# Side-chain swaps in a minibinder for a Streptomyces DNA topoisomerase

The target is DNA topoisomerase (ATP-hydrolyzing) from Streptomyces, or possibly one domain of it.

Target sequence: MRVRVWTATRSSRSVVAFLDEHEGALVHPDVVGFERKEPRMAGTVEVALRWRHSREQRVRSFANCRPTLGGGTHEMGFRDGVTAAVNAYARERRLLAAADPDLSTDRICDGLTAVVSVRLDHPEFEGAIRDRLGNVAVRACVGQAVREHLGRSPFQGSAEDCSPSRCASLIRS

Starting minibinder sequence: PSSSSERERMERIERAAELMREALRRGRGGSLMSLLMALFRIEDGEDENDERLDRLLRMLERLREEAEAEEEEEQ

Co-folded model of the target and the binder:
């Protein structure tokens, strides 16, 4: 009988990740996303997201078609909203007991690929090279939009209007 | 038959939820969130494919087995 040596004697995360890539794609939901006008921030928000079997986070944000490499209030709002939606849904499904702590934002974002794009009438940029969005109202507005959309049908894949390629078209080549 | 099949499916979903709760409490492991999202879709009735549910169960069982093996090695 042949003996396989790849078992838990190495990193069990490496073994699980390998298996998850093959079977995770079969159970894994497709891209989830939405686009929504938000009058309270005088703009529009577009979000697309997907979890993969990985610890790598790939969250990219844009304001008025400019990459915001320093992040900003739209990216903060996105993380706030995803965190709230996932925790609310997990508790509704009784996957977290009342005594259990909330899942942290870092843990929820493990394996997350996302694009967060806002279009604002009056964008305000911060930082020495103006690579960070500073509009204060945007954080709460984006957070609420994300929470509401994920809360209704939080994790349905295959929405045709909400693909990463649509968000990626906002990036100049 | 369909009533019995539905009860068996619900039992598998309940088992997957139990395994997910255990995995969440352990606070470690790889891409647990993608499995959580898959479970959400199944629980909401958005994914009725029994093969995908069975695969989710197998992945969750392997996570439990790997966690138990690591605990024994760490002593």
């Amino acid at each position: 009988m042949r003996v396989r040596v790849w078992t838990a004697t190495r990193s069990s995360r490496s073994v699980v990740a390998f298996l998850d890539e093959h079977e995770g794609a079969l159970v894994h939901p497709d891209v989830v996303g939405f686009e929504r006008k938000e009058p309270r921030m005088a703009g529009t928000v577009e979000v697309a997201l997907r979890w993969r079997h990985s610890r790598e986070q790939r969250v990219r944000s844009f304001a008025n078609c400019r990459p915001t490499l320093g992040g900003g209030t739209h990216e903060m709002g996105f993380r706030d909203g995803v965190t709230a939606a996932v925790n609310a849904y997990a508790r509704e499904r009784r996957l977290l007991a009342a005594a259990d702590p909330d899942l942290s934002t870092d843990r929820i974002c493990d394996g997350l690929t996302a694009v967060v794009s806002v279009r604002l009438d009056h964008p305000e940029f911060e930082g020495a090279i103006r690579d960070r969005l500073g509009n204060v109202a945007v954080r709460a507005c984006v957070g609420q939009a994300v929470r509401e959309h994920l809360g209704r049908s939080p994790f349905q894949g295959s929405a045709e209007d909400c693909s990463p390629s649509r968000c990626a078209s906002l990036i100049r080549s | 038959p369909s009533s019995s099949s539905e009860r068996e499916r619900m039992e598998r979903i309940e088992r997957a939820a139990e395994l997910m709760r255990e995995a969440l409490r352990r606070g470690r492991g790889g891409s647990l969130m993608s499995l959580l999202m898959a479970l959400f879709r199944i629980e909401d009735g958005e994914d009725e494919n029994d093969e995908r549910l069975d695969r989710l169960l197998r992945m969750l069982e392997r996570l439990r087995e790997e966690a138990e093996a690591e605990e024994e090695e760490e002593q």

All structures and effects on binding described here are computed rather than measured, and they may be mistaken.

Step 1. What does R52H do in the binder's third helix? Prediction: the swap is expected to reduce affinity. Binder Arg52 rests against target Leu26, whereas histidine finds no lasting partner, and binder Arg41 also loses its contact with target Phe155. Arginine's long hydrocarbon stem may reach a nonpolar surface that the shorter ring misses in this setting. The starting design remains the baseline, the best design so far.

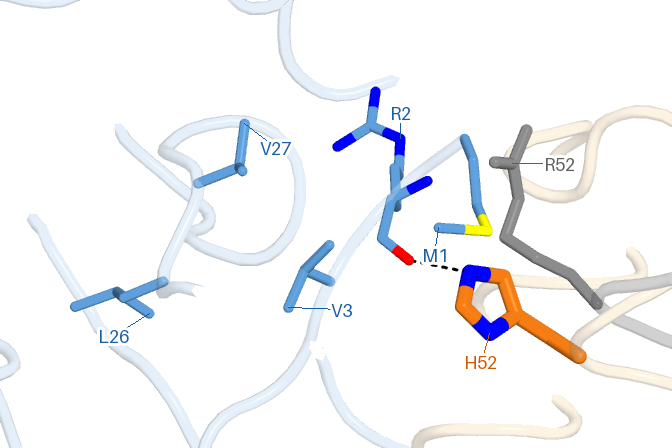
R52H near target Leu26 and Val27, with the old side chain in gray, the new one in orange and target residues in blue. Each close-up shows one of several predicted models, with close polar atoms joined by dashes; the description keeps to bonds found in a majority of the models.

Step 2. How does M37V, in the second helix, fare? Prediction: it is computed to be deleterious. Binder Met37 lies against target Trp51, Val86 and Phe155. Valine keeps both aromatic neighbors but no longer reaches Val86, which suggests that a long, flexible side chain fills this hydrophobic patch better than a short, branched one. Methionine stays.

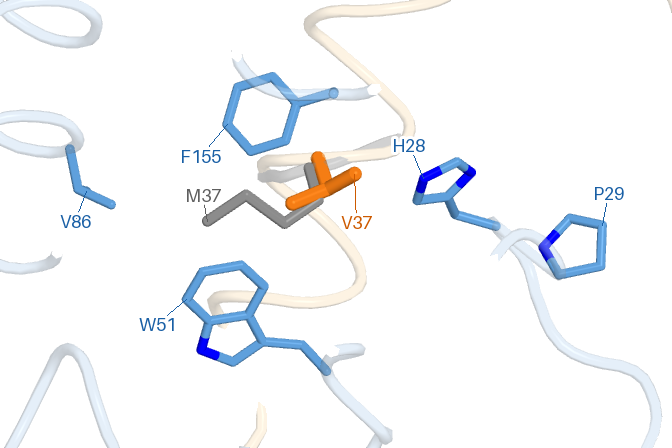
M37V among target Trp51, Val86 and Phe155.

Step 3. What about R41V, one turn along the same helix? Prediction: the modelled complex is destabilized. Binder Arg41 leans on target Phe155, while valine only grazes target Pro29. Binder Arg21 and Ser34 gain contacts elsewhere, apparently without making up the difference. Arginine's reach toward the aromatic ring may be what is missed, and the baseline is unchanged.

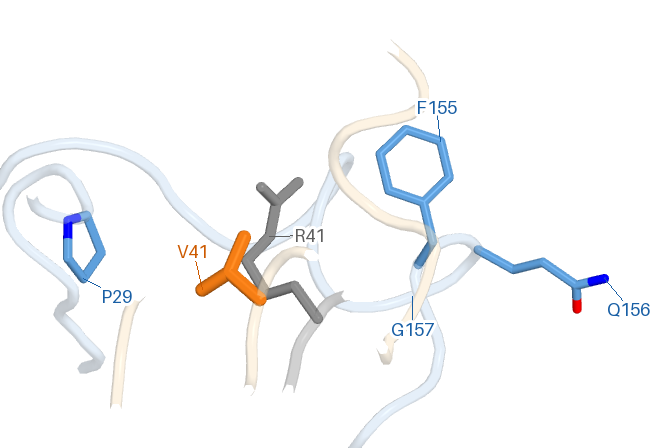
R41V beside target Pro29 and Phe155.

Step 4. What happens with E43L, near the end of the second helix? Prediction: this swap is expected to enhance affinity. Binder Glu43 lies against target Arg93 and forms a salt bridge with it, and leucine retains only the packing. Meanwhile, binder Arg21 gains a hydrogen bond to the backbone of target Arg94, and binder Phe40 loses touch with Arg93. Charged groups pay to shed water when they pair, so nonpolar contact with arginine's stem may be the better bargain, especially with binder Asp44 available to meet the charge. E43L joins the baseline.

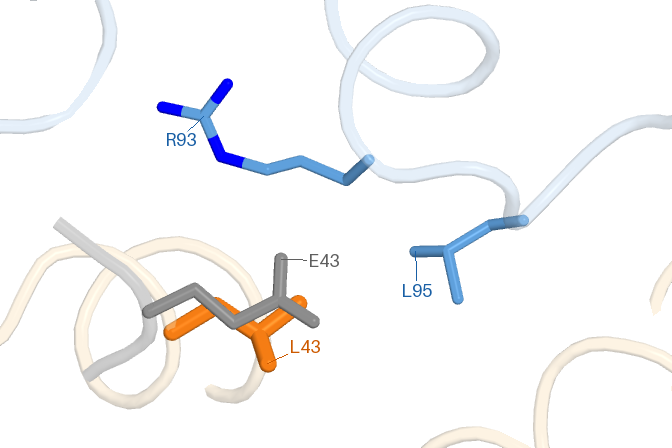
E43L next to target Arg93 and Leu95.

Step 5. What comes of pairing G27W, in the loop after the first helix, with L43V? Prediction: together they are computed to be neutral. Binder Trp27 only brushes target Arg107, as glycine does, and Val43 still sits against target Arg93. Binder Arg41 picks up target Gln156, while a few contacts lapse, including the backbone hydrogen bond from binder Ala23 to Arg107. The added ring seems to find little to do, though the two swaps could mask each other. Neither is kept.

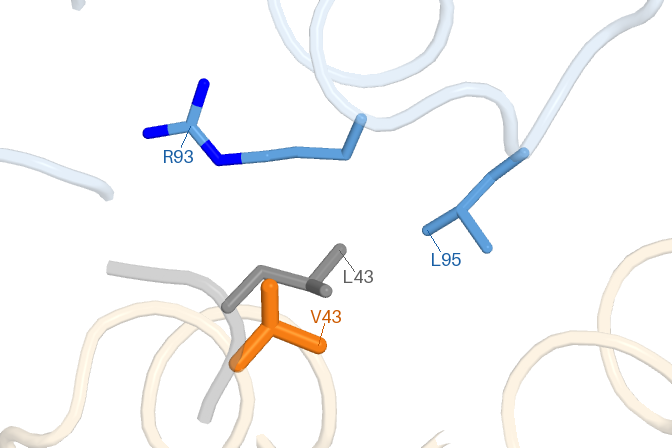
L43V next to target Arg93 and Leu95.

Step 6. How does the design respond to L24Q in the first helix and L36Y in the second? Prediction: the pair is expected to reduce affinity sharply. In the baseline, binder Leu24 nestles among target Leu95, Leu96 and Leu103, and binder Leu36 lightly touches target Val86, Leu95 and Leu103. The variant cannot be placed reliably, so its contacts are unknown. A polar amide among leucines or a bulky tyrosine nearby could each be responsible, and both swaps are dropped.

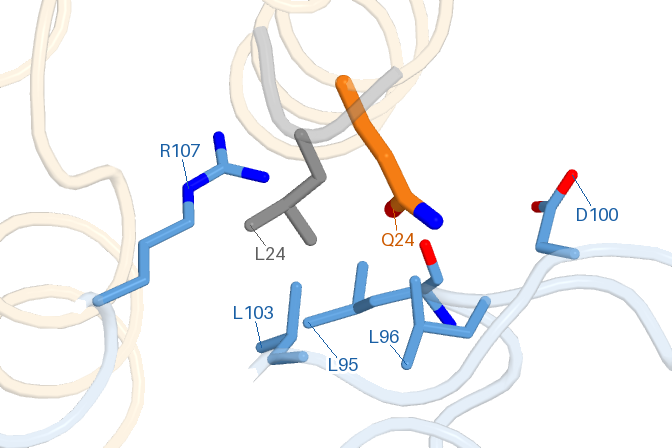
L24Q near target Leu95, Leu96 and Leu103, with the variant laid onto the earlier design's pose.

Step 7. What do M20F and R21K, neighbors in the first helix, do together? Prediction: they strongly destabilize the modelled complex. Binder Met20 skims target Leu95, and phenylalanine makes no persistent contact. Binder Lys21 still meets Leu95 but trades arginine's hydrogen bond to the target Arg94 backbone for a salt bridge with target Asp100. The binder shifts, its Leu24 leaving target Leu95 and Leu96 and its Ala23 losing the bond to target Arg107. That loosening plausibly outweighs the new charge pair, though neither swap can be singled out. The baseline stands.

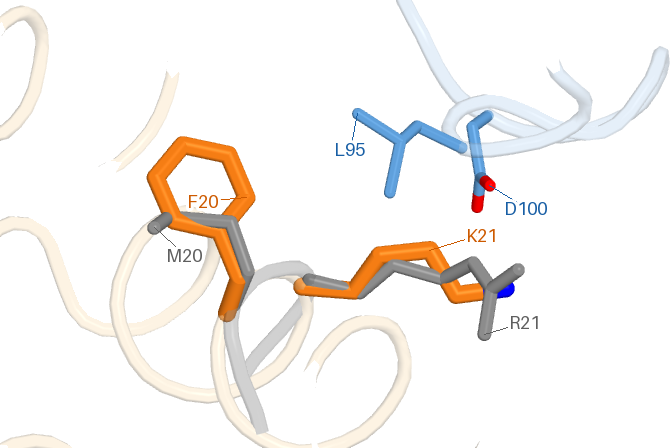
M20F and R21K near target Leu95 and Asp100, with the old binder laid onto the new pose.

Step 8. What does R21L do on its own? Prediction: a large loss of affinity is expected. Binder Leu21 contacts target Leu96 instead of Leu95, and its side chain cannot hydrogen-bond to the target Arg94 backbone. The binder again shifts, with the same losses at Ala23 and Leu24 as in step 7. Since this swap comes alone, it suggests that Arg21 helps hold the first helix against the target's leucines. Arginine is retained.

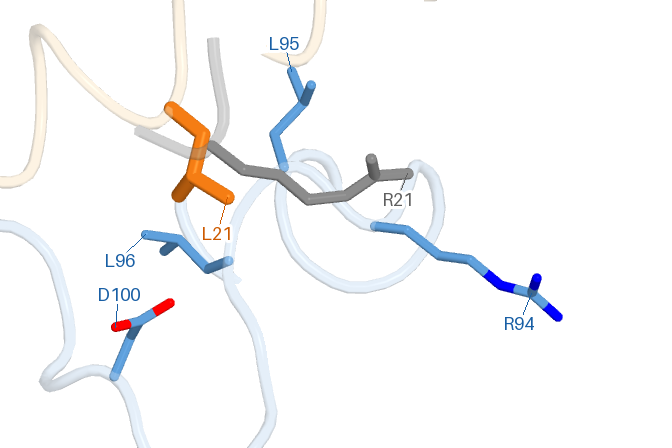
R21L beside target Arg94, Leu95 and Leu96.

Step 9. How about M33I, early in the second helix? Prediction: the swap is computed to be strongly deleterious. Binder Met33 touches target Trp51, Arg107 and Ile108, and isoleucine loses only Arg107. So small a change in contacts does not explain so large an effect. Isoleucine branches close to the backbone and may fit poorly where methionine can bend, but that is conjecture. The baseline keeps Met33.

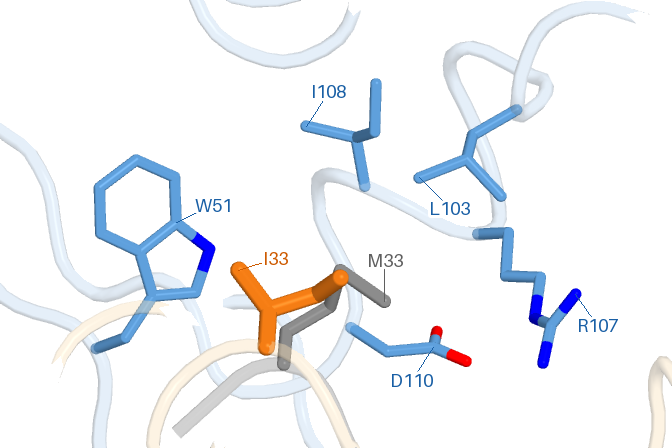
M33I among target Trp51, Arg107 and Ile108.

Step 10. What follows when L24Q is combined with the adjacent R25Y? Prediction: the complex is expected to be greatly destabilized. Baseline Leu24 occupies the target's leucine cluster, and binder Arg25 forms a salt bridge with target Asp100 that uncharged tyrosine cannot reproduce. No trustworthy arrangement emerges for the variant. L24Q is common to this step and step 6, which makes it the natural suspect, although it appears alone in neither. Both swaps are discarded.

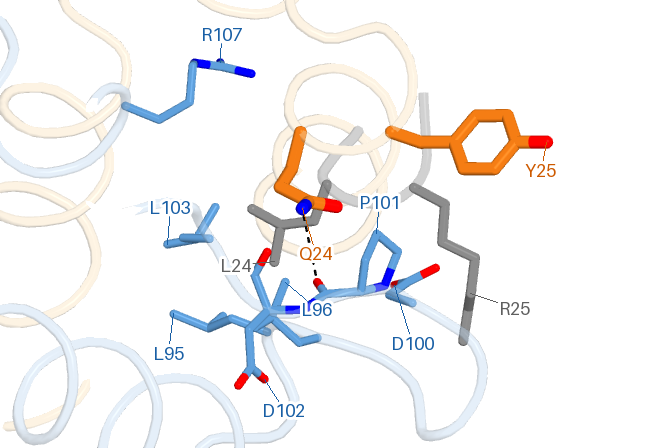
L24Q and R25Y near target Leu95, Leu96, Asp100 and Leu103.

Step 11. Does S34N, in the second helix, change anything? Prediction: it is modelled as neutral. Binder Ser34 fits against target Trp51, Arg52 and His53 and hydrogen-bonds to the histidine. Asparagine stays against His53 but bonds to the Trp51 backbone instead, and binder Ser31 loses its backbone bond to His53. One polar arrangement seems about as good as the other, so Ser34 stays.

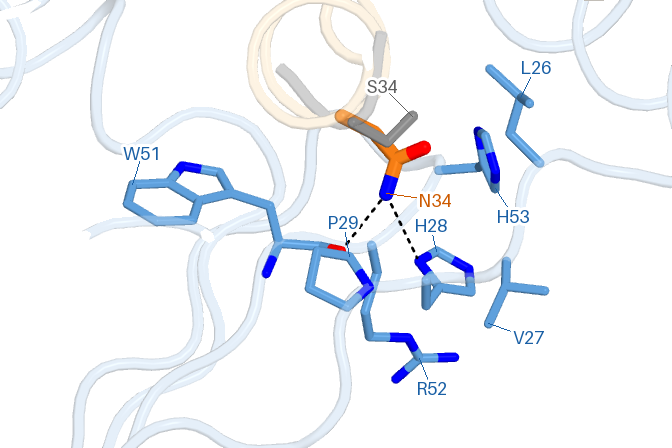
S34N beside target Trp51, Arg52 and His53, with the old binder laid onto the new pose.

Step 12. What is the effect of R28S, in the first loop, together with R52H? Prediction: the combination is computed to be beneficial. Binder position 28 makes only glancing contact with target Arg107, before and after. In this baseline, binder Arg52 has no steady partner, and His52 now settles against target Val27. That may explain the contrast with step 1, where arginine has a contact to lose and histidine gains none. Removing a positive charge near Arg107 could also help, so the credit belongs to the pair, and both enter the baseline.

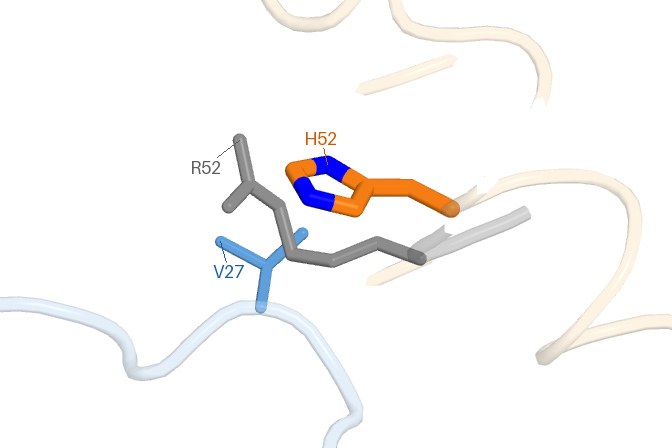
R52H beside target Val27.

Step 13. How do F40M in the second helix and L56V in the third play out? Prediction: they are expected to reduce affinity. Binder Phe40 spans target Tyr89, Ala90, Leu95 and Phe155, and methionine covers all but Leu95. Binder position 56 has no regular target contact in either form, and a few contacts come and go elsewhere. Losing the broad aromatic ring is a plausible cause, though valine could also weaken the binder's own helix. Neither swap is carried forward.

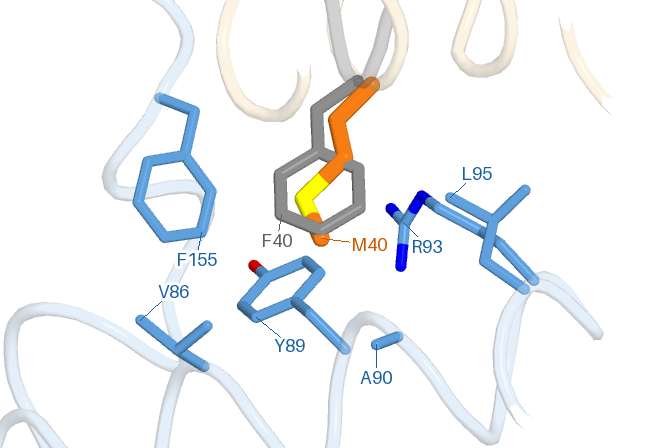
F40M among target Tyr89, Ala90, Leu95 and Phe155.

Step 14. What about S4A near the binder's N-terminus, with L35Q in the second helix? Prediction: modelled affinity is essentially unchanged. Binder position 4 does not engage the target as either serine or alanine. Binder Leu35 rests on target His53, which glutamine hardly touches, and binder Ser34 also stops packing there. These contacts appear to count for little, and the baseline is unchanged.

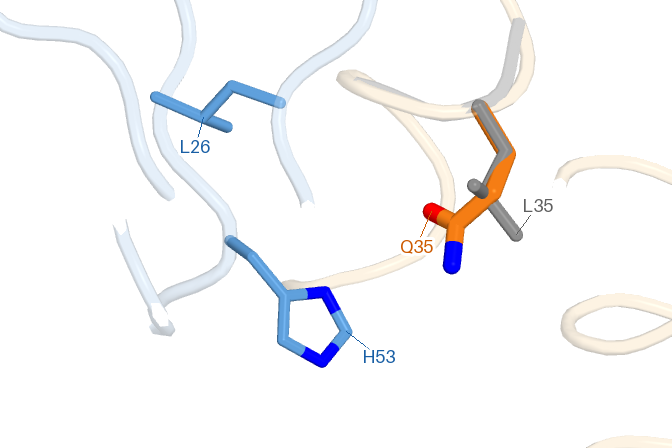
L35Q near target Leu26 and His53.

Step 15. How does L35Q behave without S4A? Prediction: the single swap is computed to be neutral. Binder positions 34 and 35 give up the same packing with target His53, so S4A is unlikely to be hiding a penalty in step 14. Position 35 probably lies at the rim of the interface, where a polar side chain can face water. With nothing gained, Leu35 stays.

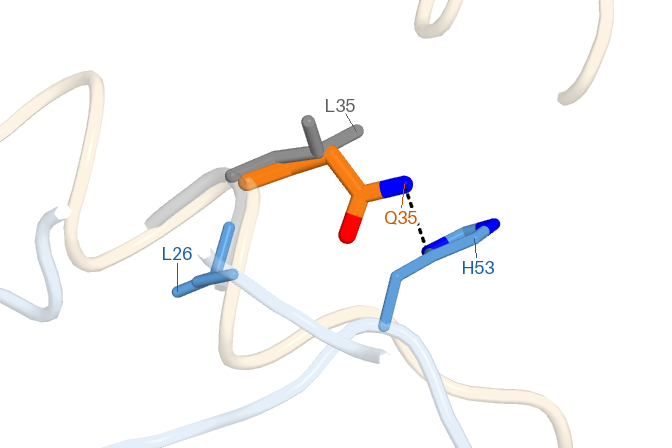
L35Q as a single swap, with target Leu26 and His53.

Step 16. What results from S31G at the start of the second helix and E46N in the loop after it? Prediction: the modelled complex is about as stable as before. Binder Gly31 loses serine's packing with target His53, keeps the backbone hydrogen bond to it and adds a backbone-to-backbone bond with target Ser54. Binder Asn46 gives up glutamate's hydrogen bond and packing with target Gln156. Binder Met33 and Met59 gain contacts with target Arg107 and His53, respectively. Gains and losses may cancel, and neither swap is adopted.

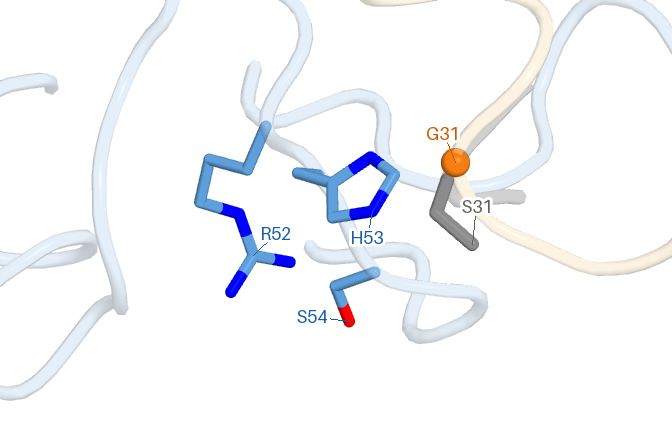
S31G beside target Arg52, His53 and Ser54.

Step 17. What does S31G do by itself? Prediction: little change in affinity is expected. Binder Gly31 now only skirts target His53, Ser54 and Asp110, without serine's packing or the backbone hydrogen bond to His53, while binder Met59 gains a contact with that histidine. The Ser31 contacts therefore look dispensable, and the similar result in step 16 suggests the same of Glu46. The baseline holds.

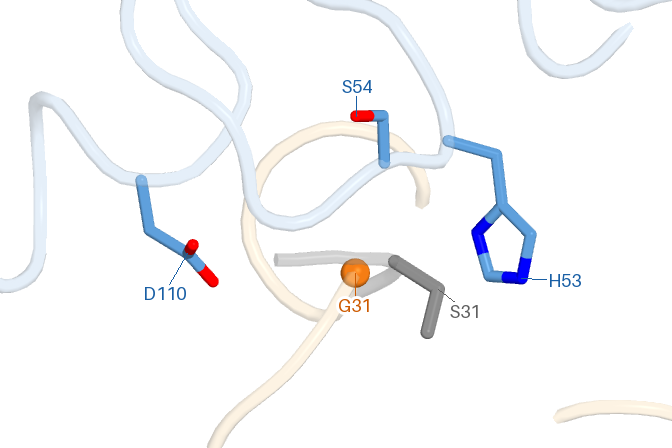
S31G near target His53, Ser54 and Asp110.

The best design overall is the baseline from step 12, carrying R28S, E43L and R52H. It is predicted to bind far better than the starting design, and its interface is modelled with confidence.

Final sequence: PSSSSERERMERIERAAELMREALRRGSGGSLMSLLMALFRILDGEDENDEHLDRLLRMLERLREEAEAEEEEEQ

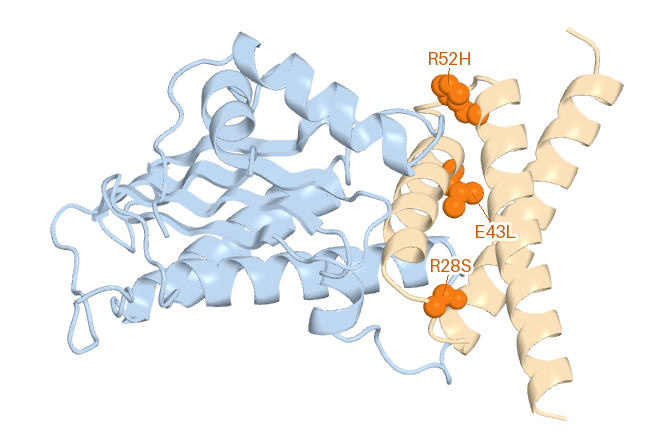
The whole final complex, with the target in pale blue, the binder in pale orange and the side chains changed by R28S, E43L and R52H as orange spheres.

So what does this target want from a binder? In the first helix, the predictions favor leucine at position 24, seated among target Leu95, Leu96 and Leu103, and arginine at 21, bonded to the target Arg94 backbone. In the second, they favor flexible methionines at 33 and 37 around target Trp51, and probably an aromatic ring at 40 to span target Tyr89, Ala90, Leu95 and Phe155.

At target Arg93, the predictions prefer a nonpolar side chain at binder position 43, with binder Asp44 supplying the salt bridge. Binder His52, against target Val27, is favored in the company of Ser28 and Leu43, but not as a lone swap in the starting design. Binder positions 31, 34, 35 and 46 tolerate the alternatives tried, so not every modelled contact needs protecting.

The predictions argue against replacing binder Arg21, against putting side chains that branch near the backbone at 33, 37 or 41, and, on the evidence of paired swaps, against making position 24 polar. Above all, they favor keeping the first helix on the target's leucine cluster and the second on its aromatic patch.